# Tuning an antibody Fv against YtxJ

The target was YtxJ, a redox-active protein of the bacillithiol system from Bacteroidota. The sequence used may represent a single domain.

Target sequence: MGLFDKMFSSEKKQEKEEKSVTPWIDLNSMAQLDQLEERSKERTVAILKHSTTCGISRMVLKMFESDYNLDENEPIDLYFLDLRAHRDISNAIAERLRVKHESPQLIVLKNGEVVHHSSHQAISADKLKELI

Starting antibody Fv: VH: DVQLQESGPSLVKPSQTLSLTCSVTGDSIEWDNWSWIRKFPGNRLEYMGFVMDSESALYNPSLKSRISITRDTSKNQYYLDLNSVTTEDTATYYCANDGLEYWGQGTLVTVSA VL: DIVLTQSPATLSVTPGNSVSLSCRASQSVDDDLHWYQQKSHESPRLLIKYASELESGIPSRFSGSGSGTDFTLSINSVETEDFGMYFCQQNNGFPYTFGGGTKLEIK

In silico complex, binder last:
């Protein structure tokens, strides 16, 4: 059963009466890319690659934000990459981290290494809890 | 500056496979997802599905056993195959990006014995 | 599937007058509702995205409003070039769906 079947079923995940604000850090420069690799030695680093005009990417982003409920004190930096504005950063991620480019795509780093990547319907904020 | 152009047969016999090509110019197809839409006689539009940059695809459940959408980044093209067609598949077929911002001109495909 | 019901099916208007076209969804689509124009022998043309965002290059006499299930496309001071078919489309749930269309014609 694919995750899109769950996304289109009558049972979507519903947050309780309060939802956490998703603490996005905009990834908009190559210098930030260098810094986040070093940051991953001390914190979990997650990068969500998103296409702002893509319907599937928007659908996945909405579900990710809806399901996100990590405490702001958790040791995670959560980056947002606009693929249309920053193809150079996307290419560098694929080359340096050796992860084939996909859109949307979630990549998670710890200690300078990719510990998880998922794409499209497989992207889930619940996965981040497992990787902290 | 992105332009899309459909090509393929205008007449297909029942039970055959309808195969269409979309040629994209002005940008590389690797940076978007790519859709097929069809318009039936009587102005009813149906979203058929799209292919992603990973080459996986998502299809309208009404078509899922008959449809395949694939792409070839080296040719900057993507394709529709619709198997086992009937006269009810007669429609104008459009290619478009996932956001449905850029559309091809459309190609009428008639399914007739 | 999410059904989009457009009304009226046909709308006759004298150029210079203003009109509103309705699209109603069978369940909430949030603001994931888009409007297209299609003239004879042309491809659909995006007018409004996400209920109310005017697409670049579209005249400001077009506007969109609504959220959830009830949406409106408004055309202030209709011009002769505006006659044709208008479709709403949702991408809140898959499969994406279109409304049945409203034909805007000269009165």

The site centred on the target's Thr53 to Met59, where a loop runs into a helix. Around it lay the basic residues Arg58, Lys62, Arg84 and Arg87, the His101 to Ser103 loop, His120, and the helical Phe4 and Phe8.

Antibody residues carry H: for the heavy chain or L: for the light, numbered sequentially along each chain; unprefixed residues belong to the target. Each design was built on and compared with the best so far, called the reference. Every structure here, and every gain, loss or tie, was computed rather than measured.

## 1. H:D27R and H:G99L

In the starting Fv, H:Asp27 of CDR-H1 formed a salt bridge with Arg87, and H:Gly99 of CDR-H3 grazed Thr53. The design ranked far lower, and no reliable complex was predicted. Arginine would have faced another positive charge, while leucine may have crowded the Thr53 loop. Either could have been responsible.

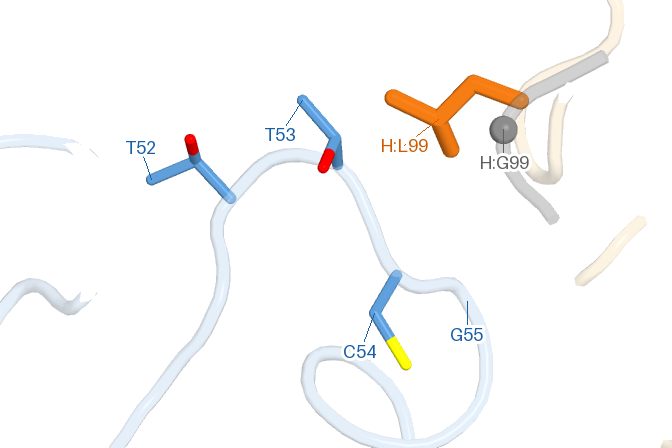
H:G99L beside Thr52, Thr53, Cys54 and Gly55, with the old side chain gray, the new one orange and target residues blue. The close-ups each come from a single predicted structure, whose polar contacts are dashed; the text follows the consensus of the predictions, so the two can differ.

## 2. L:Y50Q

L:Tyr50, in CDR-L2, lay against Arg58. With glutamine there, the ranking was essentially unchanged, and the starting Fv remained the reference. L:Gln50 packed on both Arg58 and Thr52, suggesting that an aromatic ring was dispensable. Elsewhere, H:Glu101 gained a hydrogen bond to Thr53, while H:Asp98 lost one to the Gly55 backbone.

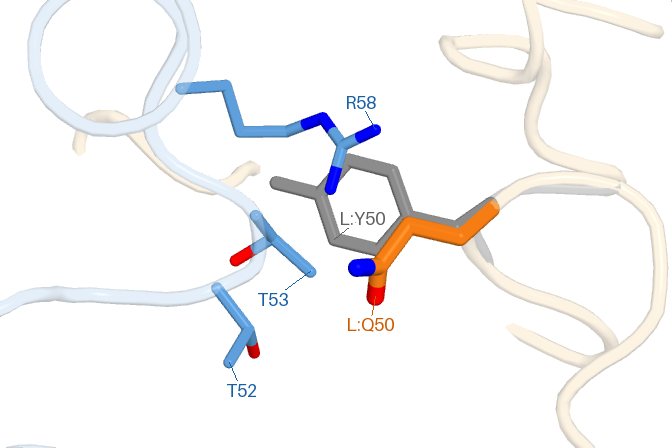
L:Y50Q near Thr52, Thr53 and Arg58, with the old binder superposed on the new pose.

## 3. H:W31Y, L:N91E and L:Y96P

H:Trp31 of CDR-H1 spread across Arg87, Ser90, Asn91 and His101. In CDR-L3, L:Asn91 brushed Gly55 and Met59, and L:Tyr96 packed on Met59. This combination ranked lower.

The smaller H:Tyr31 kept only Arg87 and His101, L:Glu91 packed on Gly55, and L:Pro96 had no consistent contact. Reduced packing was a plausible cause, as was placing a carboxylate against an uncharged patch.

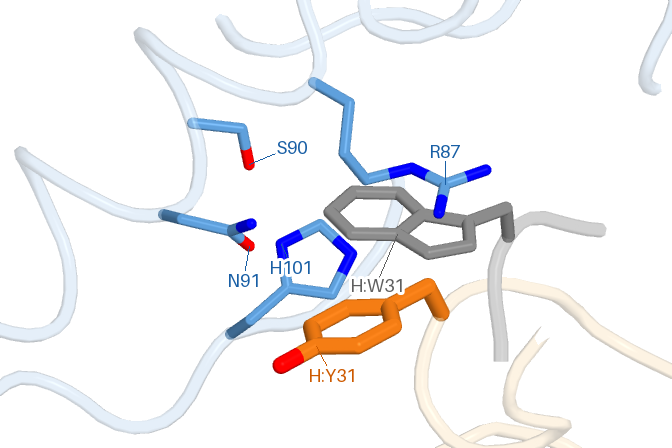
H:W31Y with Arg87, Ser90, Asn91 and His101.

## 4. H:W31Y, H:D53R and L:Y50W

H:Trp31 covered the Arg87 to Asn91 surface and His101, and L:Tyr50 rested on Arg58. H:Asp53, in CDR-H2, packed on Glu102 and hydrogen-bonded to His120 and the Ser103 backbone.

The result ranked far below the reference, with no trustworthy pose from which to read contacts. Arginine is much longer than aspartate and cannot accept the same hydrogen bonds, so it may have fitted poorly despite the nearby Glu102. The aromatic substitutions could also have contributed.

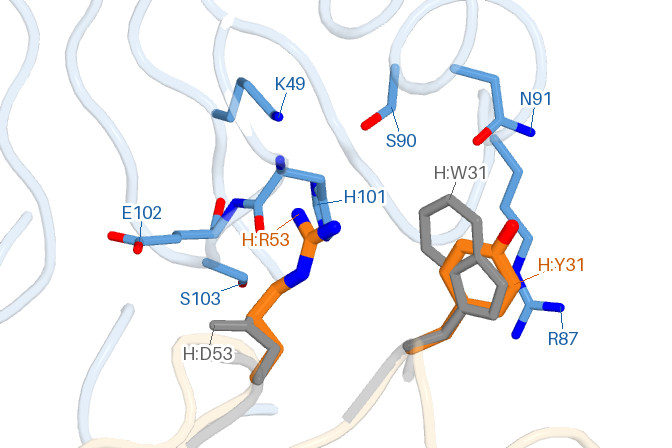
H:D53R and H:W31Y near Arg87, Asn91 and His101 to Ser103, with the variant superposed on the earlier pose.

## 5. H:D53R, L:Y50W and L:Y96W

Here the original contacts were H:Asp53 with Glu102, Ser103 and His120, L:Tyr50 with Arg58, and L:Tyr96 with Met59. Again the design ranked far lower and gave no dependable complex. H:Trp31 was intact this time, so suspicion fell on the shared H:D53R and L:Y50W. Both added bulk, but they were never tested apart.

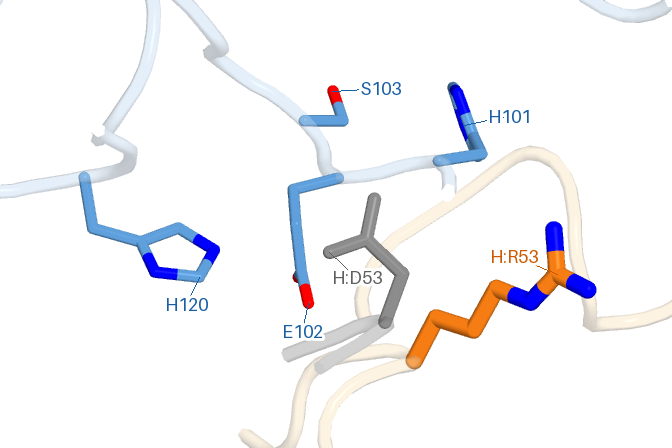
H:D53R beside His101, Glu102, Ser103 and His120.

## 6. H:D53N, L:Y50L and L:N91S

H:Asp53 sat against Glu102 while bonding to Ser103 and His120, L:Tyr50 contacted Arg58, and L:Asn91 skimmed Gly55 and Met59. The design ranked higher, and all three substitutions entered the reference.

H:Asn53 hydrogen-bonded to the His101 backbone and, through its own backbone, to Lys100. Nearby, H:Asn33 gained a bond to the Ser103 backbone, and the H:Ser54 backbone gained one to Glu102. L:Leu50 still packed on Arg58, and L:Ser91 made only light contacts. Removing a negative charge beside Glu102 may have favored the new network, although the light-chain substitutions could share the credit.

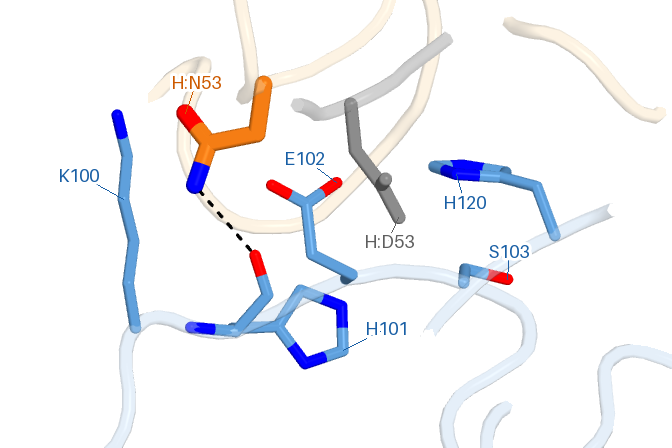
H:D53N with Lys100 to Ser103 and His120.

## 7. L:L50Y, L:S91N and L:Y96L

In the new reference, L:Leu50 packed on Arg58 and L:Ser91 grazed Thr53, Gly55 and Met59. L:Tyr96 now lay on Gly55 and hydrogen-bonded to the backbone of Gly55 and Ile56. These substitutions, two of them reversions, ranked lower.

The pose shifted. L:Tyr50 met Arg58 and L:Asn91 packed on Gly55, but L:Leu96 only brushed Ile56 and Met59. Leucine may have filled the space too loosely to make up for the lost hydrogen bonds, though the reversions could also have mattered.

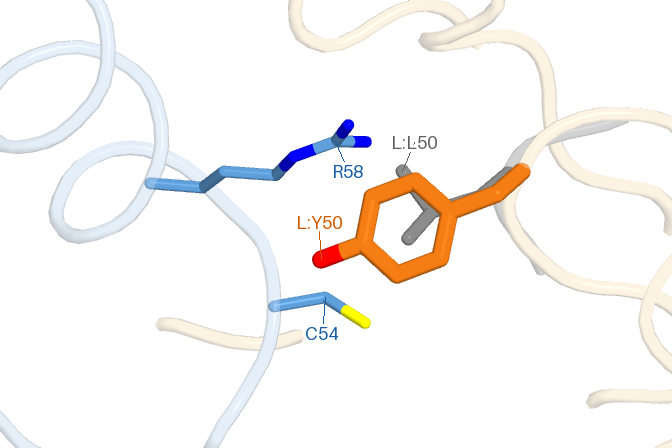
L:L50Y beside Cys54 and Arg58, with the old binder overlaid on the new pose.

## 8. H:D32N, L:G93I and L:Y96H

H:Asp32 of CDR-H1 paired with Arg84, L:Gly93 of CDR-L3 was in slight contact with Met59, and L:Tyr96 engaged Gly55 and Ile56. The trio ranked below the reference.

Neutral H:Asn32 lost the salt bridge, L:Ile93 gained no real packing, and the shorter L:His96 merely grazed Gly55. The design seemed to have given up useful contacts for little return.

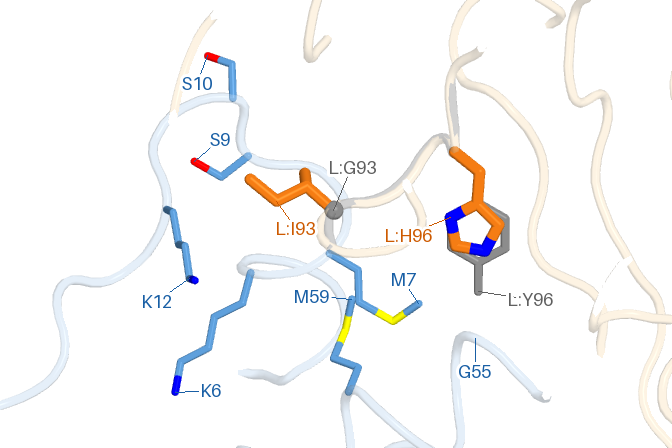
L:Y96H and L:G93I near Met7, Lys12, Gly55 and Met59, with the old binder overlaid on the new pose.

## 9. H:F50Y

H:Phe50, in CDR-H2, packed on Ile56. Adding a hydroxyl left the ranking about level, and the reference stayed as it was. H:Tyr50 made the same contact, and its hydroxyl apparently found no partner on the target.

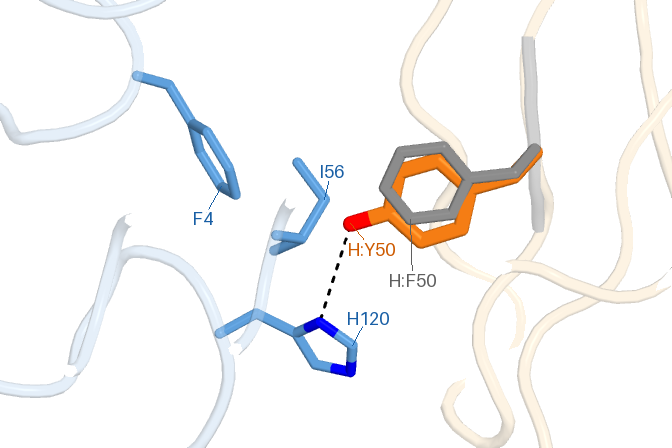
H:F50Y with Phe4, Ile56 and His120, with the old binder superposed on the new pose.

## 10. H:N33Q, L:D30W and L:H34I

H:Asn33 of CDR-H1 bonded to the Ser103 backbone. In CDR-L1, L:Asp30 formed a salt bridge with Lys62, and L:His34 lightly touched Thr53. The design ranked far lower.

In a shifted pose, H:Gln33 kept its hydrogen bond, but L:Trp30 only skimmed Lys62 and L:Ile34 had no stable contact. The lost charge pair was the most visible suspect, although replacing L:His34 might also have disturbed the Fv itself.

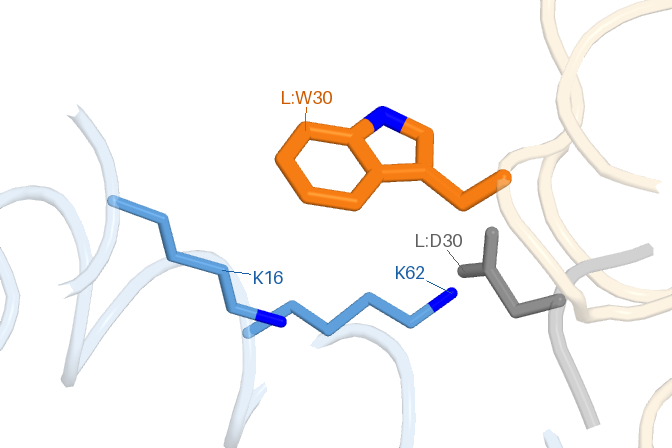
L:D30W beside Lys16 and Lys62.

## 11. H:F50N

This substitution put a small polar side chain where H:Phe50 had packed on Ile56. It ranked higher and was carried forward.

H:Asn50 itself hardly reached Ile56. Instead, H:Leu58 and L:Tyr96 gained packing on that residue, and L:Tyr96 also packed on Met59. Since tyrosine at H:50 had made no difference, a reasonable inference was that removing the ring let its neighbours close around Ile56.

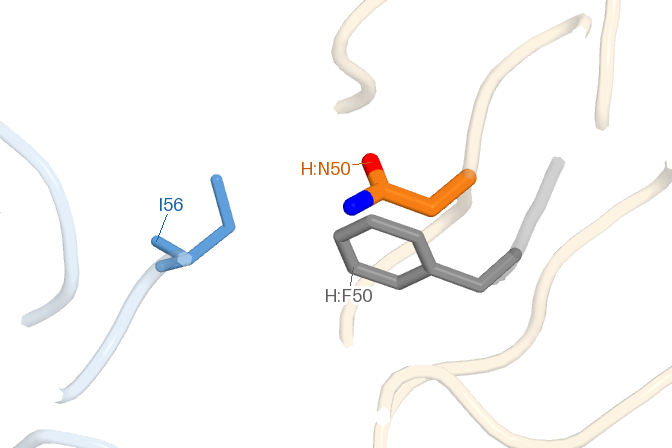
H:F50N next to Ile56.

## 12. H:D32Y, L:D30I and L:K49N

In this reference, H:Asp32 had no persistent target contact, L:Asp30 paired with Lys62, and the framework residue L:Lys49 packed on Thr53. The substitutions together ranked lower.

H:Tyr32 brushed Thr53 and Arg87, L:Ile30 grazed Lys62, and L:Asn49 lost contact. H:Asp98 also stopped packing on Cys54, and L:Tyr96 on Ile56. Losing the salt bridge and loosening the central contacts probably both contributed.

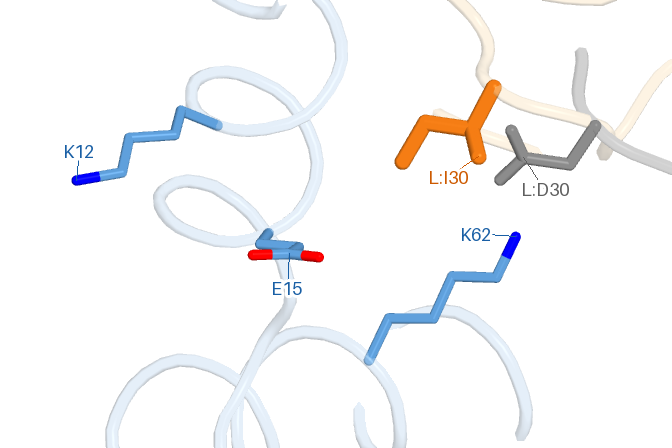
L:D30I with Lys12, Glu15 and Lys62.

## 13. H:W31Y and H:M52F

H:Trp31 spanned Arg87, Ser90, Asn91 and His101, while H:Met52 of CDR-H2 packed on His120. The pair ranked higher and became the reference.

H:Tyr31 retained only Arg87, whereas H:Phe52 reached both His120 and Ile56. A rigid ring bridging those residues may have outweighed the smaller footprint at H:31, but neither substitution was tested alone.

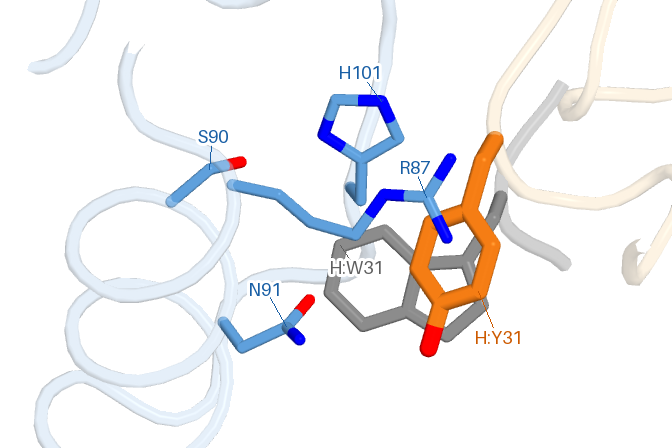
H:W31Y against Arg87, Ser90, Asn91 and His101.

## 14. H:N53G and L:D30N

H:Asn53 hydrogen-bonded to Lys100 and His101, and L:Asp30 was salt-bridged to Lys62. Changing both gave a design that ranked far lower.

H:Gly53 kept its backbone bond to Lys100 but lost the bond to His101, and may have made the loop more flexible. L:Asn30, similar to aspartate in size, made only glancing contact with Lys62. This suggested that charge mattered at L:30, although the glycine could have explained much of the drop.

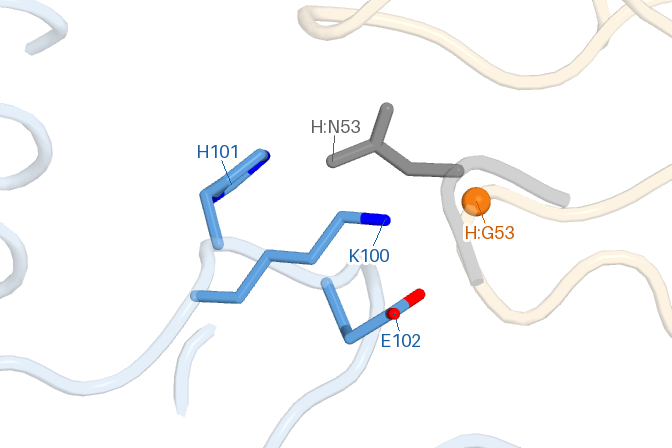
H:N53G beside Lys100, His101 and Glu102.

## 15. H:S28D, H:Y31W and L:Y96M

H:Ser28 of CDR-H1 had no steady contact, and H:Tyr31 packed on Arg87. L:Tyr96 packed on Gly55 and Met59 and bonded to the Ile56 backbone. This design ranked higher, and its substitutions were kept.

The pose shifted, and H:Trp31 recovered Ser90, Asn91 and His101. L:Met96 preserved the Gly55 and Met59 packing without the hydrogen bond, while H:Asp28 still had no partner. H:Asp32 paired with Arg84 again and H:Asn50 packed on Ile56, though H:Asn53 lost its bond to Lys100. The broader tryptophan and flexible methionine offered a plausible explanation, but their contributions could not be separated.

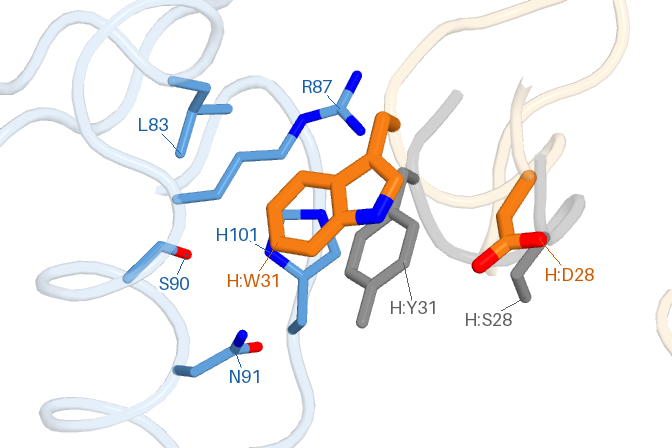
H:Y31W and H:S28D near Leu83, Arg87, Ser90, Asn91 and His101.

## The resulting Fv

Design 15 was the best overall, ranking far higher than the start with a confidently predicted interface. It carried H:S28D, H:F50N, H:M52F, H:D53N, L:Y50L, L:N91S and L:Y96M.

Final sequence: VH: DVQLQESGPSLVKPSQTLSLTCSVTGDDIEWDNWSWIRKFPGNRLEYMGNVFNSESALYNPSLKSRISITRDTSKNQYYLDLNSVTTEDTATYYCANDGLEYWGQGTLVTVSA VL: DIVLTQSPATLSVTPGNSVSLSCRASQSVDDDLHWYQQKSHESPRLLIKLASELESGIPSRFSGSGSGTDFTLSINSVETEDFGMYFCQQSNGFPMTFGGGTKLEIK

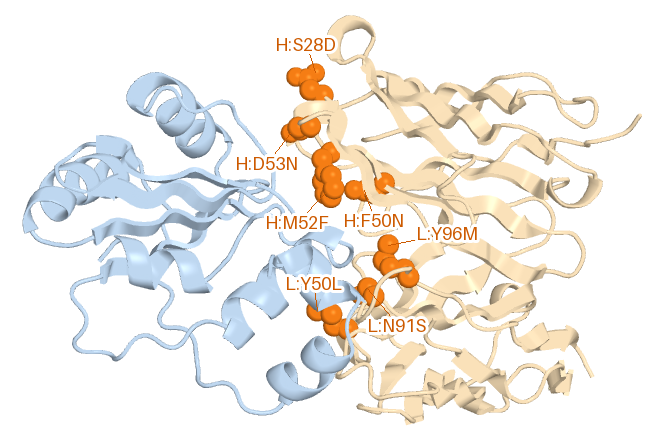
The final complex, with the target pale blue, the binder pale orange and side chains differing from the start as orange spheres.

## What this target wants

The predictions favored acidic side chains facing the target's basic rim: H:Asp27 at Arg87, H:Asp32 and H:Glu101 at Arg84, and L:Asp30, L:Asp31 and L:Asp32 across Lys16, Arg58 and Lys62. Every design that replaced L:Asp30 ranked lower, though always alongside other substitutions.

At the centre, they favored packing around Ile56 from H:Phe52, H:Leu58 and L:Phe94, with a small residue at H:50, the only improvement traced to a single substitution. H:Asp98 hydrogen-bonded to the Thr53 to Ser57 stretch, H:Trp31 gave broad cover from Arg87 to His101, and leucine sufficed at L:50. Tyrosine or methionine suited L:96, where packing on Gly55 and Met59 seemed more important than a hydroxyl. Along the His101 loop, the preference was for compact, neutral polar residues such as H:Asn33, H:Asn53 and H:Ser54.

On the less direct evidence of combined substitutions, the predictions argued against removing or reversing the rim charges, adding bulk at H:99 or L:50, and placing arginine or glycine at H:53.